Q: The target is a DUF2267 domain-containing protein from unclassified Leptolyngbyaceae.

Target sequence: MEIADWDKILQHLHAEAGEKSSLQAIAGFTPKQQSQLQRLLAYVIQVGNPAGPVGWLGVRSHLQTMGFEAGLIDGIGAALKVPQSLDLLMEALDGDVAAIALPKAVSIALLDRKVTPSEDQALSALMAALSQH

Starting binder: NGDEDRRRILARLLVEQPAELVVHAILELGGAESEEIVRRVKESPEVRRKFRESHERARRTSDPEEQERLAEEFYEFVIRKDREIAAQ

Here is the predicted structure of the unmutated complex.
């Protein structure tokens, strides 16, 4: 148990540390900013899974492995229950939210190796928004 | 295929985004790391210098394959630095 499991413990600690970094940035967000982030990432998940809302437990597991913060994961899960519109999300998108969202959206879009046209559109919108500032 | 999409997205990041966002995205793709390690990679003078070189070369060319090669090279550089710092 002790030595053989040490690598798993270190991986968990590294994930928690990465989660704290994202939590610190997101913790400074207003509720509106947190909602924007959660819904934008939920949109990327929705359009990257053309078979519909399949395997939330599997997606949740992947987000945990990628080091997403637990509160963010729960918020994404809640947002997945509602259809999201990219046009509406980008209409009032906060630049600070976009800066946090882009790295995470890239990770989600590349999770299953193939980037759908709708995922590509969302990433392009985020990159354009960030490049103007 | 999936590798092609990855190279294309990394190339767009390298061309269009600042070092901090590109490095952050690469580290997110590579898996969880501690906040301290992430900060040290982002602040590394070697990583910043490599980014400037790769970014400038990627912006000077219109060849998508060259942009993708530069992005892959930068990706590997960042991952290698991440592993070096994590081993300290």
């Amino acid at each position: 148990m002790e030595i053989a499991d040490w690598d798993k413990i270190l991986q968990h600690l590294h994930a928690e540390a990465g989660e704290k970094s994202s939590l610190q940035a997101i913790a400074g967000f207003t509720p509106k900013q947190q909602s924007q982030l959660q819904r934008l990432l939920a949109y990327v998940i929705q359009v990257g899974n053309p078979a519909g809302p399949v395997g939330w437990l599997g997606v949740r597991s992947h987000l945990q492995t990628m080091g997403f913060e637990a509160g963010l994961i729960d918020g994404i899960g809640a947002a997945l229950k509602v259809p999201q519109s990219l046009d509406l999300l980008m209409e009032a998108l906060d630049g600070d939210v976009a800066a946090i969202a882009l790295p995470k959206a890239v990770s989600i879009a590349l999770l299953d190796r193939k980037v759908t046209p709708s995922e590509d559109q969302a990433l392009s919108a985020l990159m354009a928004a960030l490049s103007q500032h | 295929n999936g590798d092609e999409d990855r190279r294309r997205i990394l190339a767009r990041l390298l061309v269009e985004q600042p070092a901090e966002l590109v490095v952050h995205a690469i580290l997110e793709l590579g898996g969880a790391e501690s906040e301290e390690i992430v900060r040290r990679v982002k602040e590394s003078p070697e990583v910043r210098r490599k980014f400037r070189e790769s970014h400038e070369r990627a912006r000077r060319t219109s060849d998508p394959e060259e942009q993708e090669r530069l992005a892959e090279e930068f990706y590997e550089f960042v991952i290698r630095k991440d592993r070096e710092i994590a081993a300290q």

A: All structures and outcomes here come from a prediction model, and no binding has been measured.

Q: Round 1 makes E16W in the binder. Is it correct that this is predicted to outperform the starting template?

A: Incorrect; it underperforms by far. Glu16, in the binder's first helix, only grazes target Met127 and Ser131. With tryptophan, no reliable pose emerges. A bulky ring may fit poorly at this edge, but those faint contacts don't establish why.

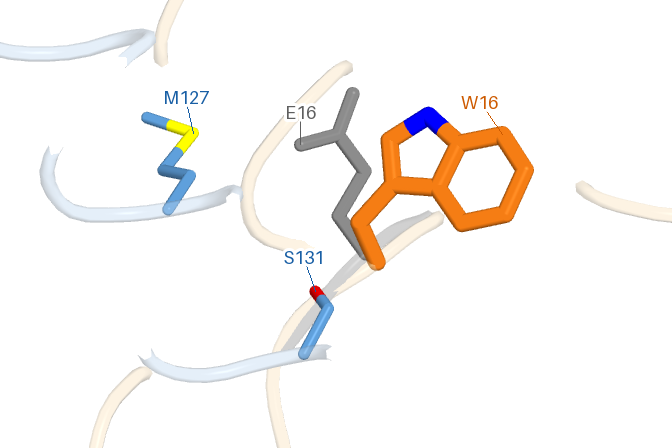
E16W overlaid on the template's pose near Met127 and Ser131, with the old side chain gray, the new one orange and target residues blue. Dashes in these pictures mark polar contacts in a single prediction; only those that persist from model to model count as bonds in the text.

Q: Summarise the predicted binding consequence of R12N in round 2.

A: Greatly reduced binding. Binder Arg12 hydrogen-bonds to target Ser124 and lies against Ser124 and Met127. The asparagine variant has no dependable placement, perhaps because its short side chain cannot cover that helical surface.

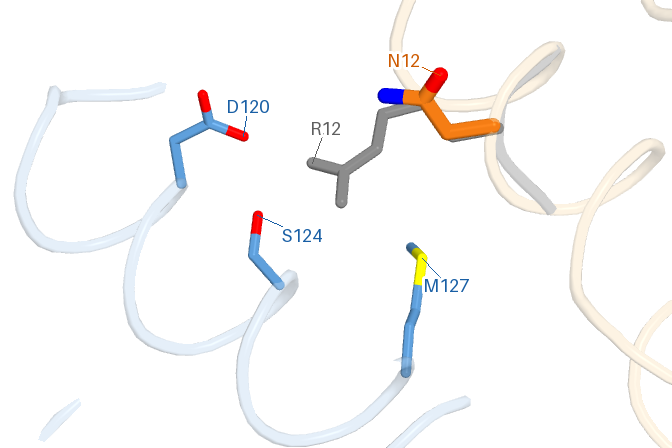
R12N overlaid on the template's pose, with target Asp120, Ser124 and Met127.

Q: Does round 3's pair, R12Q and A25V, reduce predicted binding?

A: No, binding holds, in a shifted pose. Binder Gln12 keeps contact with target Met127 but gives up Ser124. In the binder's second helix, Val25 adds target Val106 to the Pro103 contact alanine made. Target Leu102 now meets binder Leu21 instead of Leu13 and Gln17. Gains may offset losses, and the template stays.

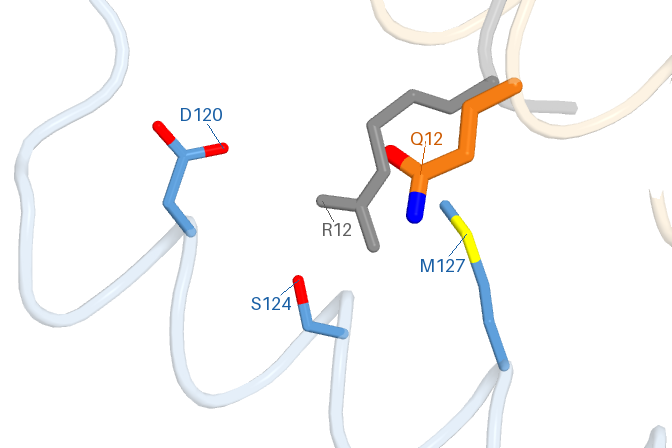
R12Q beside target Asp120, Ser124 and Met127.

Q: Round 4 combines D5T and E35R. Is the predicted effect on affinity positive, negative or null?

A: Strongly negative, with no trustworthy pose. Binder Asp5 rests against target Val115 and hydrogen-bonds to its backbone, while Glu35, in the binder's third helix, touches target Ser21. Losing that hydrogen bond or reversing the charge at 35 could each be responsible.

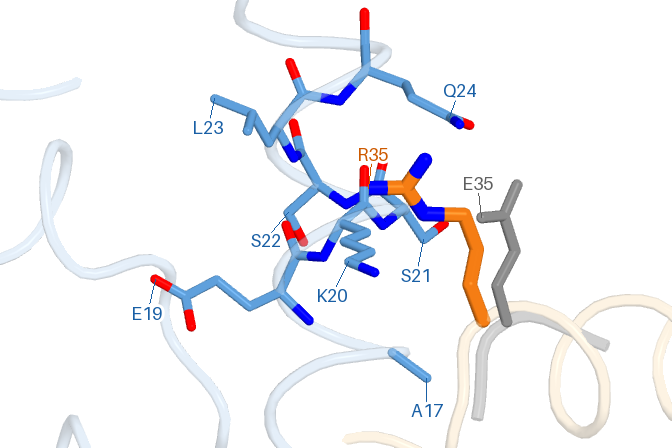
E35R overlaid on the template's pose, near target Lys20, Ser21 and Ser22.

Q: Tag the prediction for R8K in round 5: better, worse or tie.

A: Worse. Binder Arg8 forms a salt bridge with target Asp120, whereas Lys8 finds no lasting partner. Binder Leu21 also loses target Pro103. Lysine keeps the charge, but seems to lack the reach or forked tip that holds this bridge.

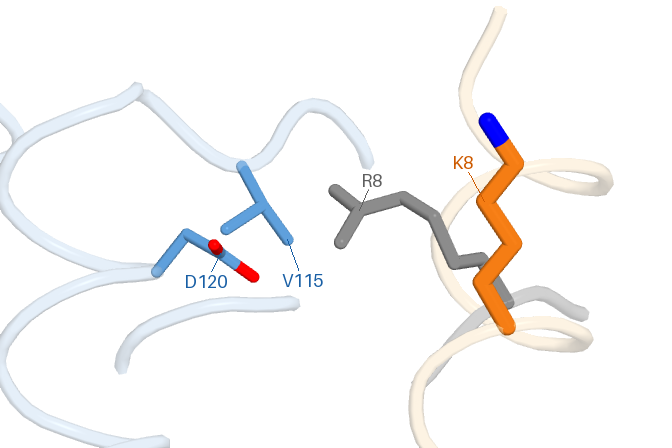
R8K with target Val115 and Asp120.

Q: Is round 6's variant, L29P with A32R, predicted to outperform the template?

A: No, it falls far short and has no settled pose. Binder Leu29 nestles against target Val106, Ser107 and Leu110, and Ala32, in a binder loop, skims target residues 65 to 67. Proline could disrupt the second helix and arginine could crowd the loop; their effects can't be separated.

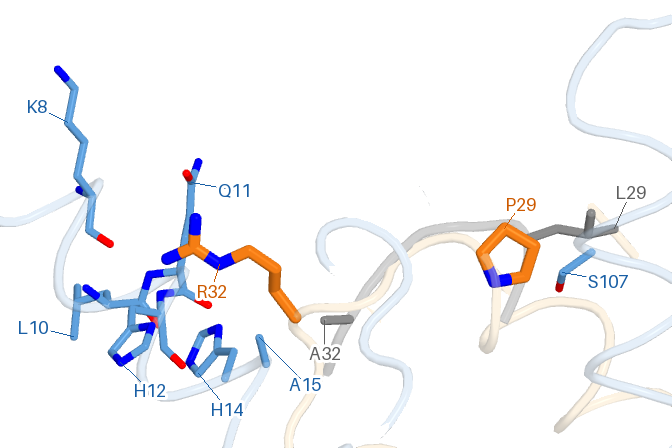
L29P and A32R overlaid on the template's pose, with target residues including Leu10, Gln11, His14 and Ser107.

Q: What is the expected consequence of L13F and E28G in round 7?

A: Much weaker binding, without a credible pose. Binder Leu13 sits among target Leu102, Val106 and Met127, where phenylalanine may be too bulky. Binder Glu28 lies on target Pro103 and forms a salt bridge with Lys104. Glycine can do neither, and tends to loosen helices.

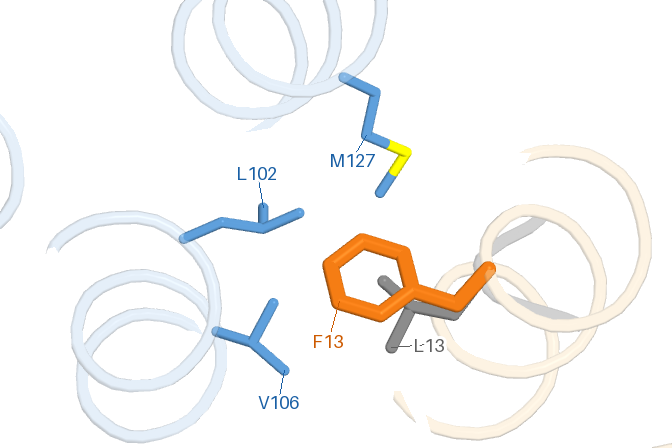
L13F overlaid on the template's pose, among target Leu102, Val106 and Met127.

Q: Do R12M and S34Y reduce predicted binding in round 8?

A: Yes, sharply, and the binder's placement becomes uncertain. Methionine cannot reproduce binder Arg12's hydrogen bond to target Ser124, but the tolerated Gln12 variant lacks it too, so that loss alone is an incomplete explanation. Tyrosine also adds bulk where the binder's loop residue Ser34 just brushes target Gly18.

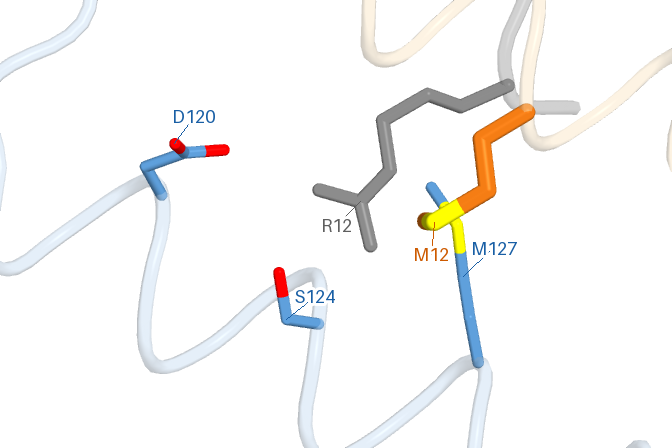
R12M overlaid on the template's pose, with target Asp120, Ser124 and Met127.

Q: Round 9 pairs H24N with A25M. Is the computed effect positive, negative or null?

A: Heavily negative; no convincing pose is found. Binder His24 and Ala25 both lean on target Pro103. Since the variant with valine at 25 holds up, methionine may exceed the available room, though the shorter asparagine could also be at fault.

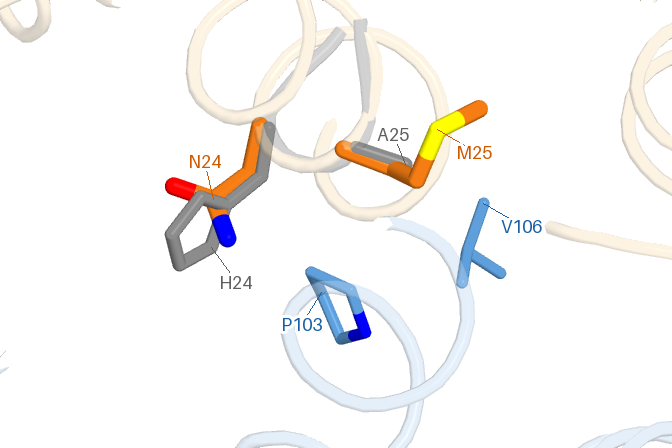
H24N and A25M overlaid on the template's pose, by target Pro103 and Val106.

Q: How would you tag the prediction for Q17M in round 10?

A: Better. Gln17, in the loop after the binder's first helix, touches target Leu102 and hydrogen-bonds to the Met127 backbone. In a shifted pose, Met17 trades that bond for packing against Leu102, Met127 and Leu130. A flexible, nonpolar side chain appears to suit this hydrophobic patch. Q17M joins the template.

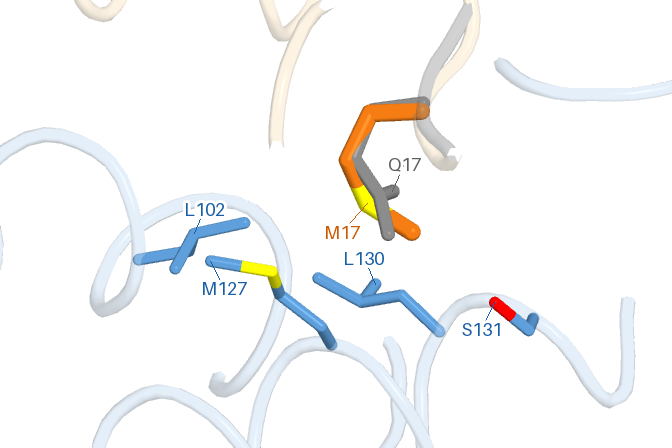
Q17M with target Leu102, Met127, Leu130 and Ser131, the old binder overlaid on the new pose.

Q: Is it correct that L29A, in round 11, beats this template in predicted binding?

A: Incorrect; it trails far behind. Binder Leu29 covers target Val106, Ser107 and Leu110, but alanine scarcely reaches the latter two. The pose moves, binder Ile9 swaps target Val106 for Val115, and binder Glu35 meets target Gln24. Leucine's nonpolar bulk probably helps seat the binder.

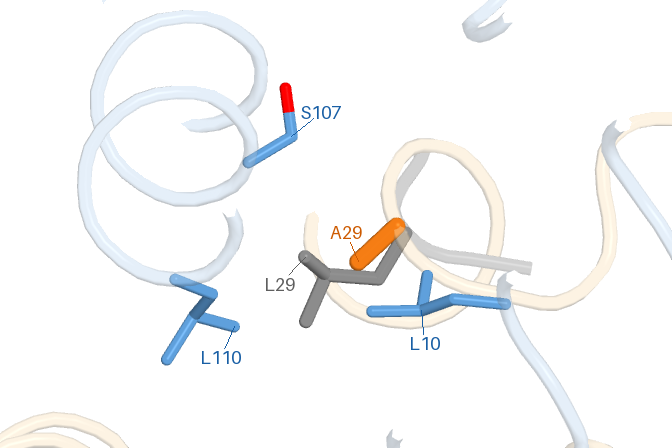
L29A with target Leu10, Ser107 and Leu110, the old binder overlaid on the new pose.

Q: Sum up the modelled consequence of H24A and L29R in round 12.

A: Reduced binding. Binder Ala24 still touches target Pro103. Of leucine's partners, binder Arg29 keeps only target Leu110, and it brings positive charge close to target Arg113, plausibly causing repulsion. Target Val106 gains binder Ala25 but loses Ile9. Neither mutation is tested alone.

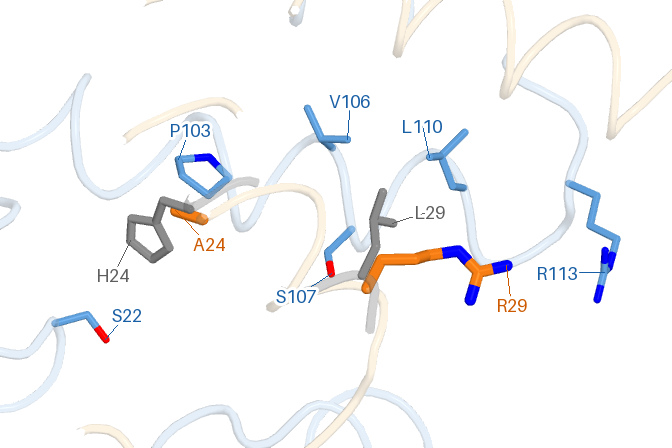
H24A and L29R with target Pro103, Val106, Ser107, Leu110 and Arg113.

Q: Does round 13, H24Q with E36R, lower predicted binding?

A: No, it raises it, and both mutations enter the template. Binder Gln24 rests on target Pro103 as histidine did, and binder position 36 has no persistent contact before or after. Binder Glu35 gains a hydrogen bond to the backbone of target Ser22, while Leu29 loses target Val106 and Ser107. These contacts don't clearly explain the gain or assign it to either mutation.

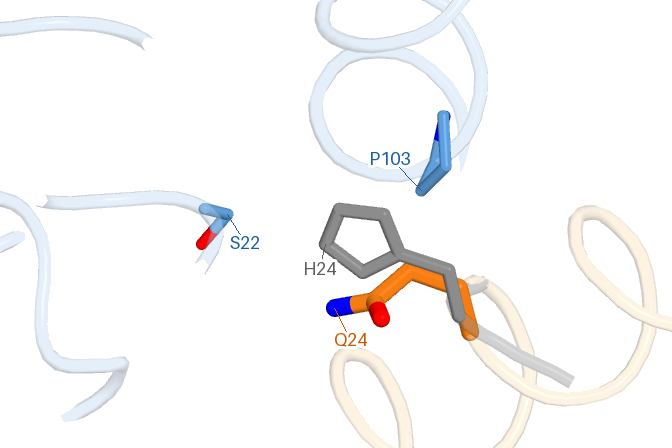
H24Q near target Ser22 and Pro103.

Q: For E33M with D82Y in round 14, which way does predicted affinity move?

A: Upward, so both are kept. Glu33, in a binder loop, has no stable partner, while Met33 settles against target Gly67, whose lack of a side chain may leave room for it. Position 82, in the binder's fifth helix, has no regular contact either way. The pose shifts and binder Glu35 loses its bond to target Ser22. Met33's contact is suggestive, but the credit belongs to the pair.

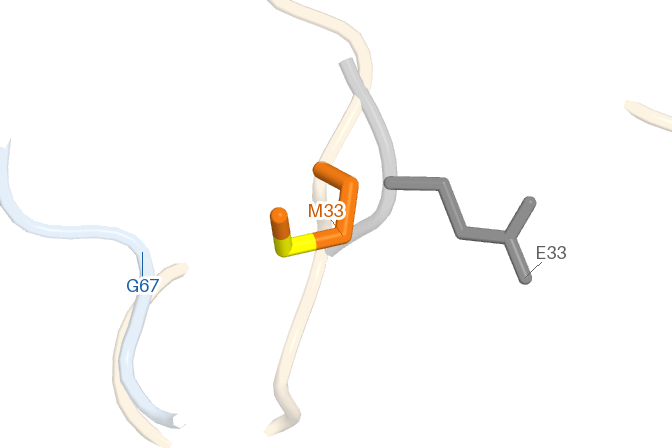
E33M beside target Gly67.

Q: Round 15 brings E16P and E28N. Is the prediction better, worse or a tie?

A: Far worse. Binder Asn28 only skims target Pro103, Lys104 and Ser107, giving up glutamate's salt bridge to Lys104. Binder Pro16 grazes only target Ser131 and may distort the first helix. Binder Arg12 also loses packing on target Ser124, and Leu21 on target Leu130. Either mutation could drive the drop.

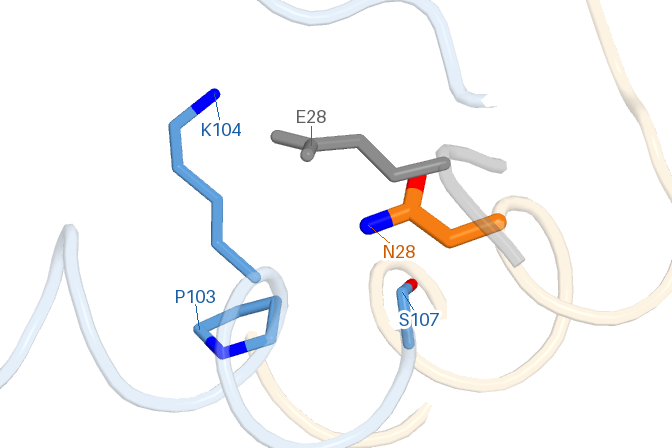
E28N with target Pro103, Lys104 and Ser107.

Q: Would M17V, in round 16, be expected to outperform the template?

A: No, it is on par, and Met17 stays. Binder Val17 retains target Leu102 and Met127 but loses Leu130, while binder Pro18 picks up target Gln132. Nonpolar character seems to matter more here than length.

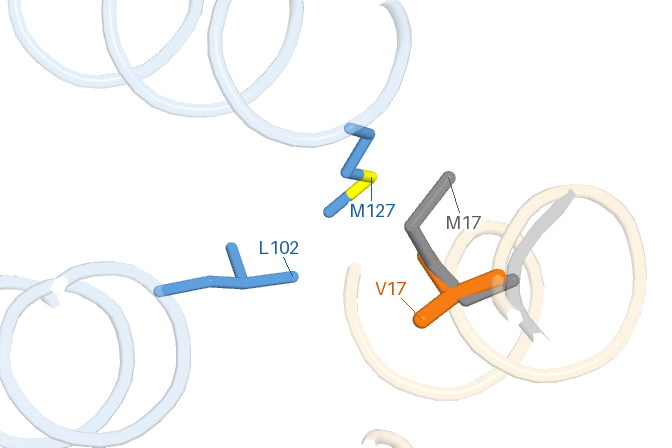
M17V with target Leu102 and Met127, the old binder overlaid on the new pose.

Q: Summarise what D3Y and R39D do to predicted binding in round 17.

A: Essentially nothing, although the pose shifts. Binder Asp3 brushes target Arg113, Tyr3 has no consistent partner, and neither arginine nor aspartate at binder position 39 has one. Both sites look peripheral, and the template is unchanged.

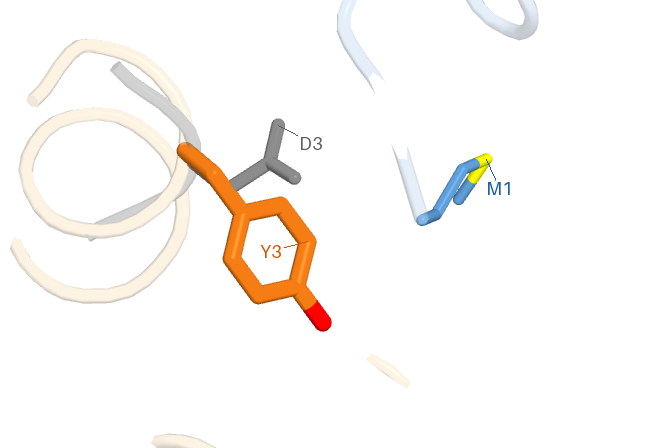
D3Y with target Met1, the old binder overlaid on the new pose.

Q: Does L21V weaken modelled binding in round 18?

A: No, it stays about level. Binder Leu21 fits against target Ala99, Pro103 and Leu130, while the shorter valine only lightly meets Leu102, Pro103 and Leu130. The contacts don't explain why this costs so little. Leu21 remains.

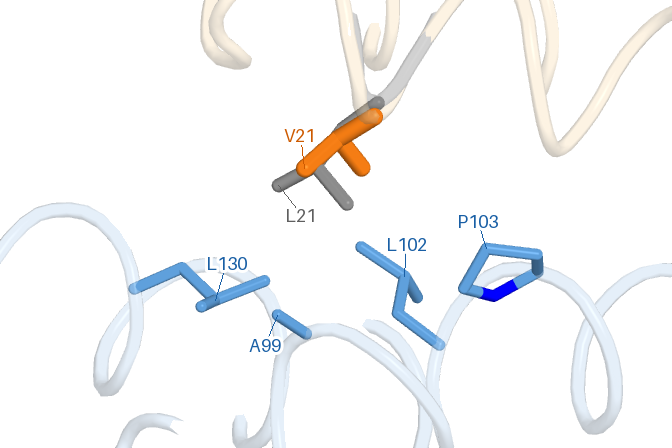
L21V among target Ala99, Leu102, Pro103 and Leu130.

Q: Round 19 tries R8K on the current template. Is the predicted effect positive, negative or null?

A: About null, so Arg8 stays. The salt bridge to target Asp120 disappears again, but now binder Ile9 gains target Leu110 and Val115. That packing may compensate, suggesting that the bridge's value depends on the rest of the design.

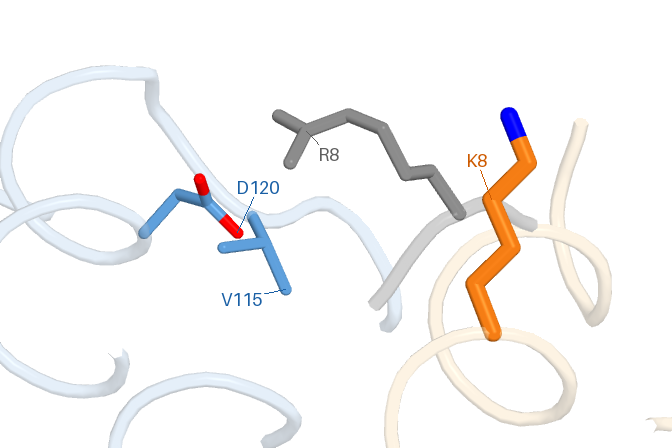
R8K near target Val115 and Asp120.

Q: Which design is best overall?

A: The round 14 template, carrying Q17M, H24Q, E33M, E36R and D82Y. It is predicted to bind far better than the start, with a confidently modelled interface.

Final sequence: NGDEDRRRILARLLVEMPAELVVQAILELGGAMSERIVRRVKESPEVRRKFRESHERARRTSDPEEQERLAEEFYEFVIRKYREIAAQ

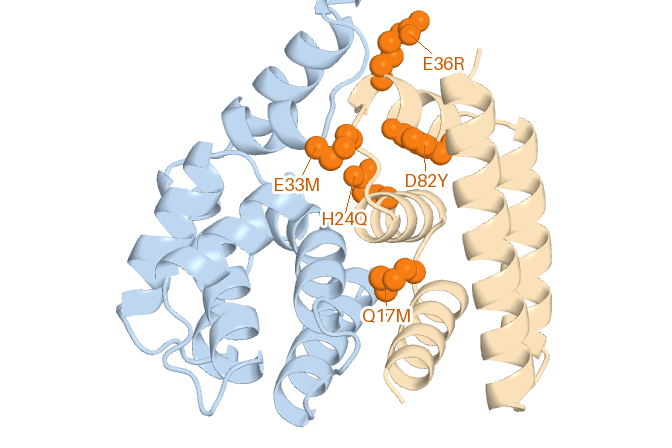
The final complex, with the target pale blue, the binder pale orange and side chains that differ from the start as orange spheres.

Q: What does this target want from a binder?

A: The predictions favor nonpolar side chains along the target's Leu102, Pro103, Val106, Leu110, Leu123, Met127 and Leu130, supplied by binder Ile9, Leu13, Met17, Leu21, Ala25 and Leu29. The clearest lessons are methionine or valine at 17 and leucine's bulk at 29. Valine is also tolerated at 21. Binder Gln24 rests on target Pro103 and Met33 on target Gly67, though neither one's benefit is isolated.

Around that core, the favored design pairs binder Asp5 with the backbone of target Val115, Arg12 with target Ser124, Glu28 with target Lys104 and, less critically, Arg8 with target Asp120. Binder Arg6 also lies against target Leu110.

The predictions disfavor tryptophan at binder position 16, asparagine at 12 and alanine at 29. Evidence from paired mutations also cautions against helix prolines, extra bulk at 13, methionine at 25, losing the acids at 5 or 28, and positive charge at 29 near target Arg113.